# Antibody variants against a bacterial head-tail adaptor protein

The antibody covered a surface of the bacterial head-tail adaptor protein built mainly from β-strands, with a short helix and loops alongside. The strands presented leucine, alanine, valine and tryptophan side chains among charged neighbours. All structures and outcomes described here were computed, and none was tested experimentally.

Target sequence: MDELILLVQEAYSKDDIGQMIPQRTERAVWATLKSVTRAEWSNAGEMGMKPQLVAITPYVNYEGETTVIIGTDTPIEFSVYRTFHSTVDDTMELYLERKVGNDG

Starting Fv: VH: QVQLVQSGAEVKKPGSSVKVSCKASGGSFKNVAISWVRQAPGQGLEYLGWIMPLSGLTKYNEKFKGRVTITADKSTSTAYMELSSLRSEDTAVYYCARMDMVFYRNYPWDVYWGQGTMVTVSS VL: DVVMTQSPLSLPVTLGQPASISCRSSQSLDLGKYFKMLYWFQQRPGQSPRRLIYKASNRYSGVPDRFSGSGSGTDFTLKISRVEAEDVGVYYCMQSIDSIPTFGQGTKLEIK

Backbone model:
């Protein structure tokens, strides 16, 4: 499945008087979305399988962004918590977790 | 100055195949696709598919699945589109286009078109 | 598949008068807050398509400022403020929200 995702980076730069100002860059790239599973254990000792979202894009597309936005009608923000460079096909795998709604 | 130069016109019989070339010059293949679009006489534009030449990644319009093959040769900066099992309704001008596949918020999304290749399918 | 529908399909215009072309998509072309995945192309008689506008409203270099684009979501418009003889041709919108783009049917602009 091929979808456009937004790669978002927030950083800080200094203004003319030395104050830190947030800078935001956004780039749309094509990616394949996969749902992978991982085992997790409950308090009752039962093994469950929980899906993890992975975005796969050509390696050259990725510039170290830490936020990914997916979806056209109801966009959802994700944090990139792990990356993996697959050298076989020269892709970058971005392991995503949904951002909690923290406005403050 | 990006330029795309396509191979010359072809006349083909039904049931045969055609392979059109598109040589790109004056630009990088980084983060771009070479797309193929056709236009039957007096008709609109119809997308066939694309290739990202550096990765080899391809995508095809489902309408042409099984009949169209898009390839690229990085060493010659040339993309190819092959359409098989030709029918009279495949008579069209075939265009290649070089299109950005990374879309920056603040920079243009480059598109450059080739001159077109007339393919005529007739008995 | 994202269906792109243009209107009108034929647009006769008196030289020097404005022209307006509508393009509607079967799905929103908005991506996040700042991206609108829509292009406009011009095809003069006997020529290849020529880029006019990307991201719904941004003119390419060398495109006269009498061309303007607007819209969001599913509704987009290309306007020509004062039509000149060289504007004769067919105009196409194209979506790029899907991995395989689709074009509108084209709008043929003629002087008369």
């Amino acid at each position: 499945m091929d979808e456009l995702i937004l790669l978002v980076q927030e950083a800080y730069s200094k203004d003319d008087i030395g104050q830190m100002i947030p800078q935001r860059t956004e780039r749309a790239v094509w990616a394949t979305l996969k749902s992978v599973t991982r085992a997790e254990w409950s308090n009752a000792g039962e093994m469950g399988m929980k899906p993890q979202l992975v975005a796969i894009t050509p390696y050259v597309n990725y510039e170290g962004e830490t936020t990914v936005i997916i979806g056209t009608d109801t966009p959802i923000e994700f944090s990139v918590y792990r990356t993996f460079h697959s050298t076989v096909d020269d892709t970058m795998e971005l392991y995503l977790e949904r951002k909690v709604g923290n406005d403050g | 100055q990006v330029q795309l130069v396509q191979s010359g016109a072809e006349v083909k019989k039904p049931g045969s195949s055609v392979k059109v070339s598109c040589k790109a010059s004056g630009g990088s293949f980084k983060n771009v696709a070479i797309s193929w679009v056709r236009q039957a006489p007096g008709q609109g534009l119809e997308y066939l598919g694309w290739i990202m030449p550096l990765s080899g990644l391809t995508k095809y319009n489902e309408k042409f699945k099984g009949r169209v093959t898009i390839t690229a040769d990085k060493s010659t900066s040339t993309a190819y589109m092959e359409l098989s099992s030709l029918r009279s309704e495949d008579t069209a001008v075939y265009y290649c286009a070089r299109m950005d596949m990374v879309f920056y918020r603040n920079y243009p999304w480059d598109v450059y078109w080739g001159q077109g290749t007339m393919v005529t399918v007739s008995s | 598949d994202v269906v792109m529908t243009q209107s009108p399909l034929s647009l006769p215009v008196t030289l020097g008068q404005p022209a307006s072309i509508s393009c509607r998509s079967s799905q929103s072309l908005d991506l996040g807050k700042y991206f609108k995945m829509l292009y406009w192309f011009q095809q003069r008689p006997g020529q290849s398509p020529r880029r006019l506008i990307y991201k719904a409203s941004n003119r390419y270099s060398g495109v006269p400022d009498r061309f303007s684009g607007s819209g969001s979501g599913t509704d987009f418009t290309l306007k020509i403020s004062r039509v000149e003889a060289e504007d004769v041709g067919v105009y196409y919108c194209m979506q790029s929200i899907d991995s395989i783009p689709t074009f509108g049917q084209g709008t043929k602009l003629e002087i008369k």

Numbering runs sequentially along each chain, without an antibody scheme. Each round changed the reference, meaning the best design so far, and was compared with it.

## Round 1: heavy F103Y + light L31N + light D98N

What these changes did to predicted binding was reduce it. Heavy F103 in CDR-H3 had rested against target L4 and A28, light L31 in CDR-L1 against target L4 and L6, and light D98 in CDR-L3 had grazed target W30. The variant could not be placed confidently. Polar groups may have suited the hydrophobic patch poorly, but no change was isolated.

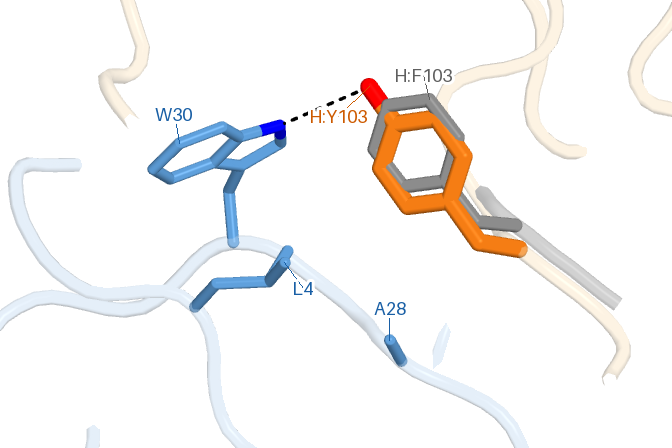
Heavy F103Y beside target L4, A28 and W30, with the old side chain gray, the new one orange and target residues blue. In every panel, a dashed line is a polar contact in that particular model; the text goes by what most predictions agree on, which may be fewer bonds.

## Round 2: light D30L

For light D30L, predicted binding improved, and the variant became the reference. Both side chains at this CDR-L1 position only brushed target T72, so contacts did not explain the gain. Removing a negative charge facing an acidic target may have helped.

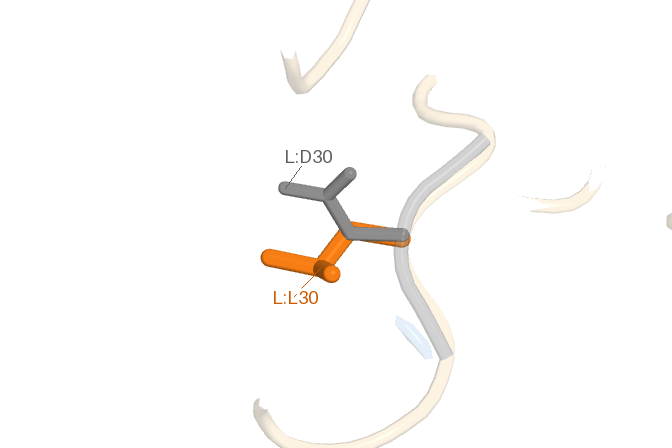
Light D30L, with no target residue close enough to draw.

## Round 3: heavy K59R + heavy M101Q + light F35W

This combination was a predicted regression from the reference. Heavy R59 in CDR-H2 preserved the salt bridge to target D2. Light W35 in CDR-L1 kept its predecessor's packing, reached target R27 and hydrogen-bonded to target E26. Heavy Q101 in CDR-H3, however, lost methionine's packing against target W30, and heavy R105 lost a backbone hydrogen bond to target E26. These losses may have outweighed new hydrogen bonds elsewhere.

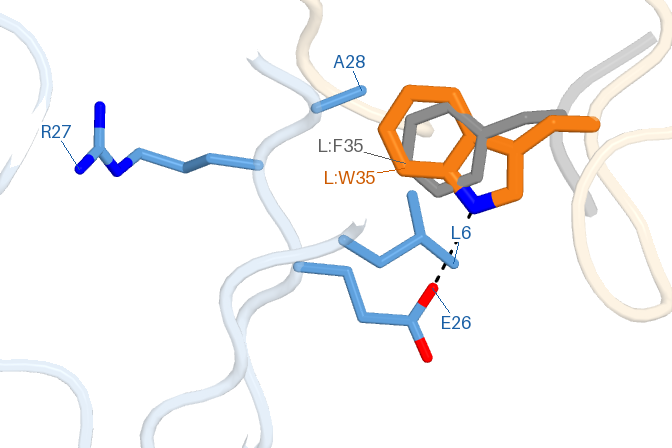
Light F35W beside target L6, E26, R27 and A28.

## Round 4: light G32R + light Y34F

Owing to these CDR-L1 changes, the complex was predicted to weaken. Where glycine had made little contact, light R32 lay against target L6 and I69 but approached target R24, suggesting charge repulsion. Light F34 lost tyrosine's faint contact with target E26, and light I97 stopped packing against target T72.

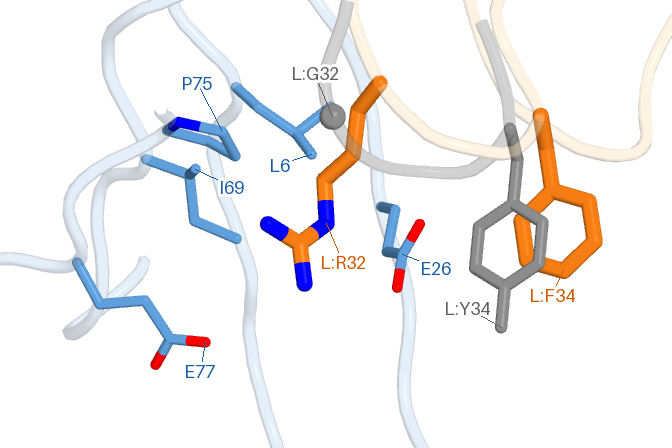
Light G32R + light Y34F beside target L6, E26, I69, P75 and E77.

## Round 5: heavy Y104R

In a word, the predicted effect of heavy Y104R was neutral, and it was not retained. Like tyrosine, this CDR-H3 arginine lay along target R27, though it brought like charges together. A new hydrogen bond from light S28 to target D73 may have offset that cost.

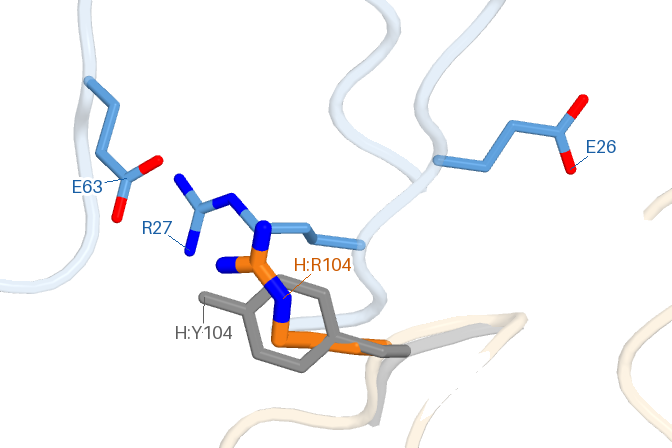
Heavy Y104R beside target E26, R27 and E63.

## Round 6: heavy L57T + heavy F103S

Introducing this pair gave far looser predicted binding, with no reliable placement. Heavy L57 in CDR-H2 had only skimmed target P58, whereas heavy F103 had packed against target L4 and A28 and shared a backbone hydrogen bond with the latter. Losing the ring was the likelier cause, although untested alone.

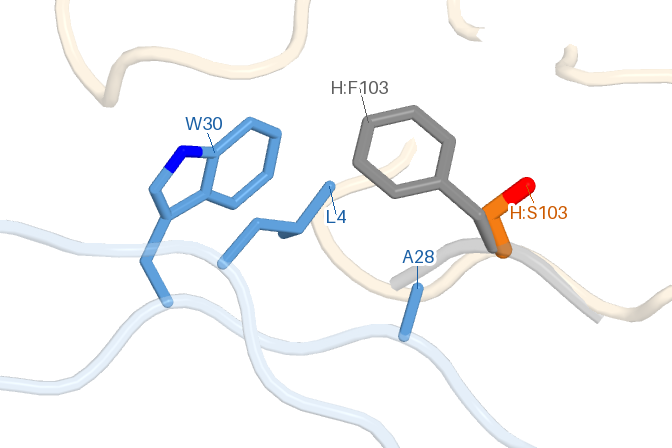
Heavy F103S beside target L4, A28 and W30.

## Round 7: heavy L57F

What heavy L57F did to predicted binding was essentially nothing, so the reference stood. Phenylalanine settled against target P58, which leucine had scarcely reached, but the added contact apparently contributed little.

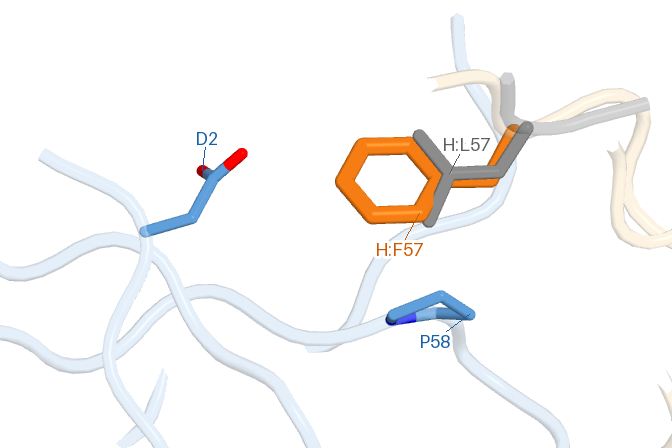
Heavy L57F beside target D2 and P58.

## Round 8: light L30Q + light F35R

For this variant, predicted binding deteriorated sharply, and the bound arrangement became uncertain. Light L30 had hardly met target T72, but light F35 had covered target L6, E26 and A28. Placing a charge on that partly hydrophobic surface was a plausible cause, though this round could not separate the changes.

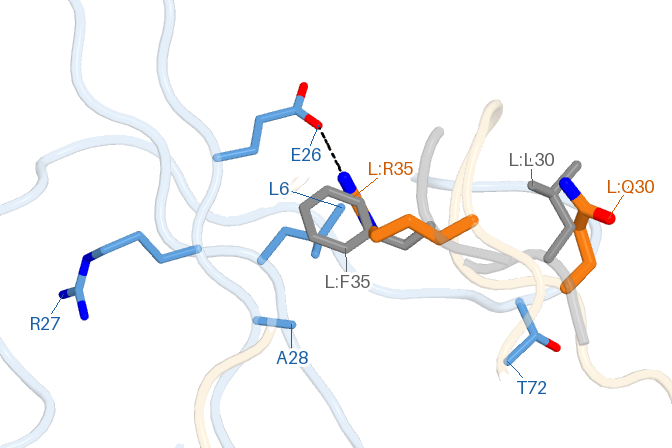
Light L30Q + light F35R beside target L6, E26, R27, A28 and T72.

## Round 9: heavy L57F + light D98S

This pair brought no appreciable predicted change and was set aside. Heavy F57 extended leucine's slight contact into packing against target M1 and P58, while light S98, like aspartate, just grazed target W30. Extra bulk at heavy position 57 again seemed unrewarded.

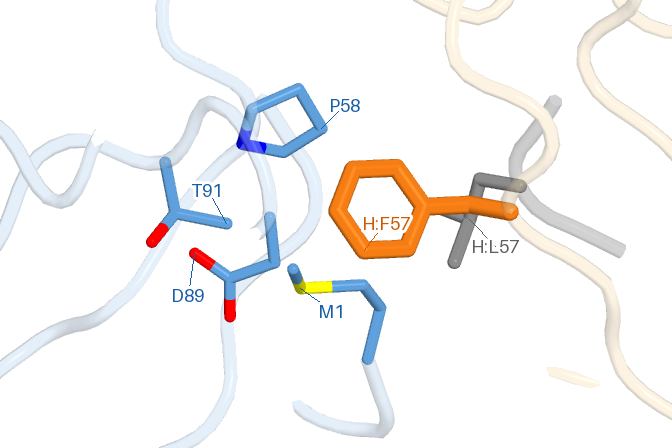
Heavy L57F beside target M1, P58, D89 and T91.

## Round 10: heavy V102E + heavy F103D + light L31F

Owing to these changes, the modelled complex weakened greatly and had no dependable geometry. Heavy V102 in CDR-H3 had contacted target R27 and V29, while heavy F103 and light L31 had shared target L4. Burying carboxylates there would probably be costly, and the larger light F31 may have added crowding.

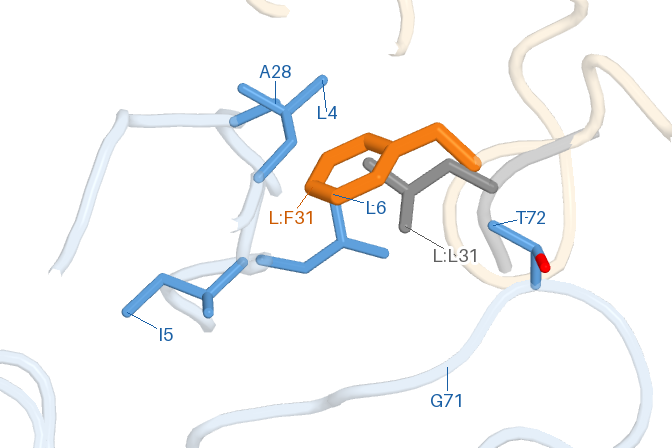
Light L31F, laid onto the earlier design's pose, beside target L4, I5, L6, A28, G71 and T72.

## Round 11: heavy Y104R + light D98H

In a word, the prediction for this pair was better, making it the reference. Heavy R104 kept tyrosine's contact with target R27 despite their like charges and now formed a salt bridge with target E63. Light H98 remained marginal to target W30, and heavy R105 lost its backbone hydrogen bond to target E26. Since arginine alone had been neutral, histidine apparently mattered, alone or in combination, though its contacts did not show how.

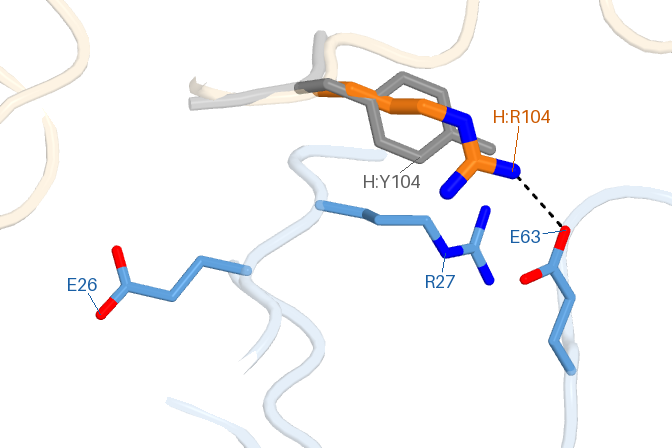
Heavy Y104R beside target E26, R27 and E63.

## Round 12: light F35R

Introducing light F35R alone gave much looser predicted binding, and no trustworthy complex emerged. This isolated a change from round 8. Arginine could in principle have paired with target E26, but apparently could not replace the ring lying across target L6 and A28.

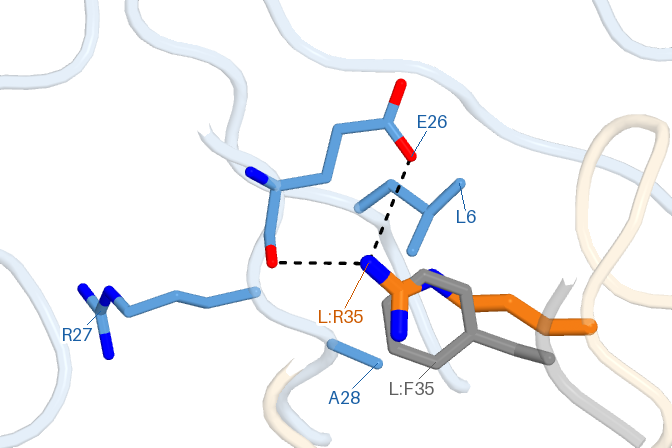
Light F35R beside target L6, E26, R27 and A28.

## Round 13: heavy M52E + light S28N + light S99I

What these changes did to predicted binding was improve it, and all entered the reference. Heavy E52 in CDR-H2 and light N28 in CDR-L1 turned glancing contacts into hydrogen bonds with target N61 and D73, respectively. Light I99 in CDR-L3 traded serine's hydrogen bond to target D2 for packing and still met target W30. Heavy S55 also gained contact with target P58. Better matching of polar and nonpolar surfaces may have helped, but the credit could not be divided.

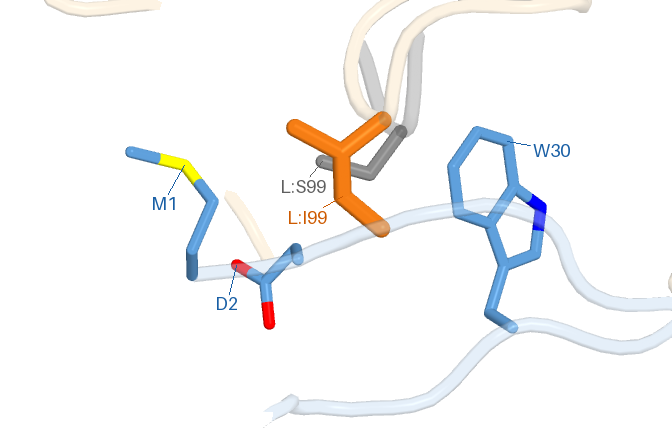
Light S99I beside target M1, D2 and W30.

## Round 14: heavy M101P + heavy R104E + light I99L

For this variant, predicted binding deteriorated. Heavy P101 largely lost methionine's contact with target W30, and heavy E104 stayed against target R27 but forfeited the salt bridge to target E63. Light L99 preserved isoleucine's contacts. Heavy N31 also lost hydrogen bonds to target V60 and N61, and new packing elsewhere apparently did not compensate.

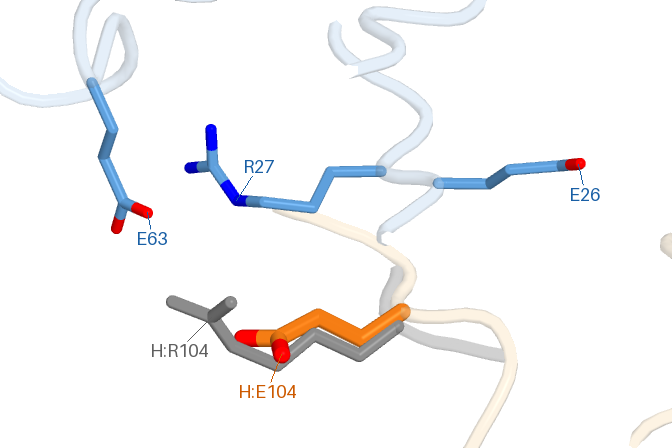
Heavy R104E beside target E26, R27 and E63.

## Round 15: heavy R104W + light L31W

This pair was a predicted regression from the reference. Heavy W104 still met target R27 but lost the salt bridge to target E63, although other salt bridges appeared. Light W31 spread beyond target L4 and L6 to target I5, A28 and T72. Meanwhile, light N28 lost its hydrogen bond to target D73 and light F35 its packing against target E26, suggesting that tryptophan disturbed CDR-L1.

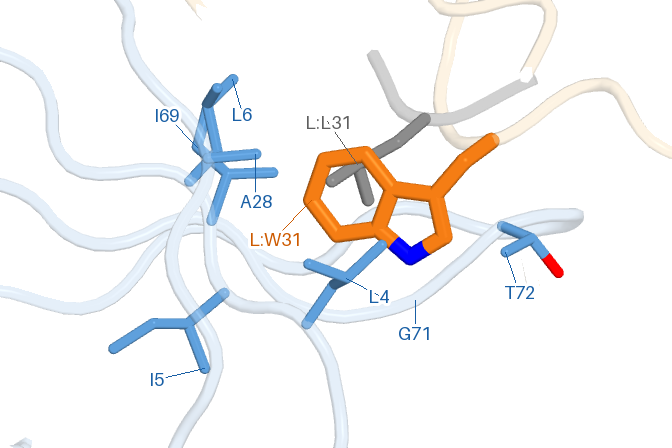
Light L31W beside target L4, I5, L6, A28, I69, G71 and T72.

## Round 16: light N28Y + light M37R

Owing to these CDR-L1 changes, the complex was expected to weaken, and the reference stood. Light Y28 exchanged the hydrogen bond to target D73 for packing against target T72 and D73. Light R37 contacted target L4 as methionine had, but set a charge beside a leucine. Either change could have been responsible.

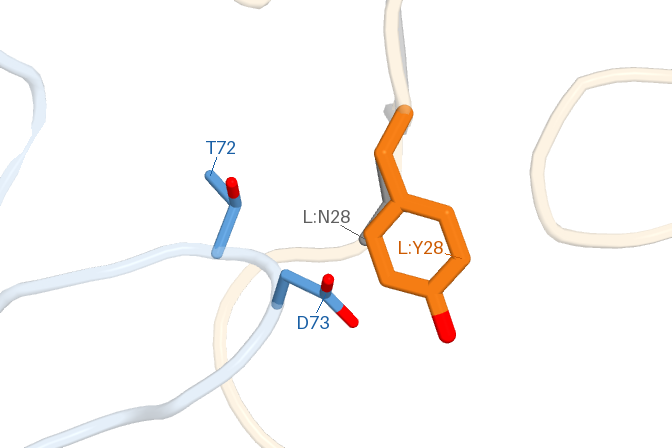
Light N28Y beside target T72 and D73.

## The final design and its interface

The best design came from round 13: VH: QVQLVQSGAEVKKPGSSVKVSCKASGGSFKNVAISWVRQAPGQGLEYLGWIEPLSGLTKYNEKFKGRVTITADKSTSTAYMELSSLRSEDTAVYYCARMDMVFRRNYPWDVYWGQGTMVTVSS VL: DVVMTQSPLSLPVTLGQPASISCRSSQNLLLGKYFKMLYWFQQRPGQSPRRLIYKASNRYSGVPDRFSGSGSGTDFTLKISRVEAEDVGVYYCMQSIHIIPTFGQGTKLEIK

It carried heavy M52E + Y104R and light S28N + D30L + D98H + S99I. Its predicted binding was far better than that of the start, with moderate confidence in the modelled interface.

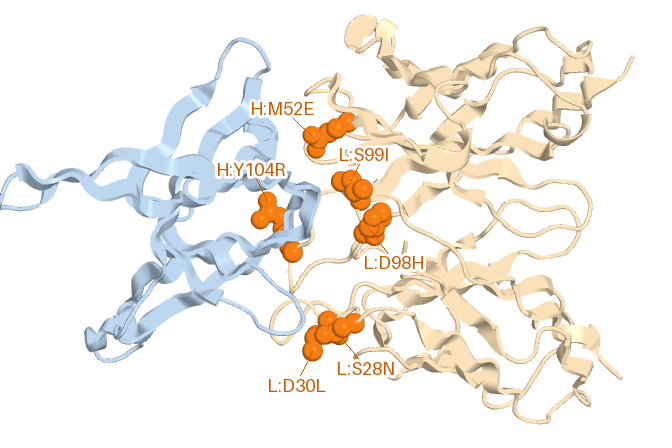
The whole final complex, with the target pale blue, the binder pale orange and side chains differing from the start as orange spheres.

The predictions favored a hydrophobic centre, with phenylalanines at heavy 103 and light 35, leucine at light 31 and methionine at light 37 together covering target L4, L6 and A28. Heavy M101 and light I99 met target W30, and heavy V102 met target V29. Among these positions, only light 35 was tested alone.

Around that centre, the favored combinations placed polar partners: heavy K59 for target D2, heavy E52 for target N61, heavy R104 for target E63 and light N28 for target D73. Leucine was preferred to aspartate at light 30, and heavy R104 accompanied a gain only alongside light H98. The predictions argued against charged or small polar side chains in the centre, and against adding bulk at the expense of hydrogen bonds or salt bridges.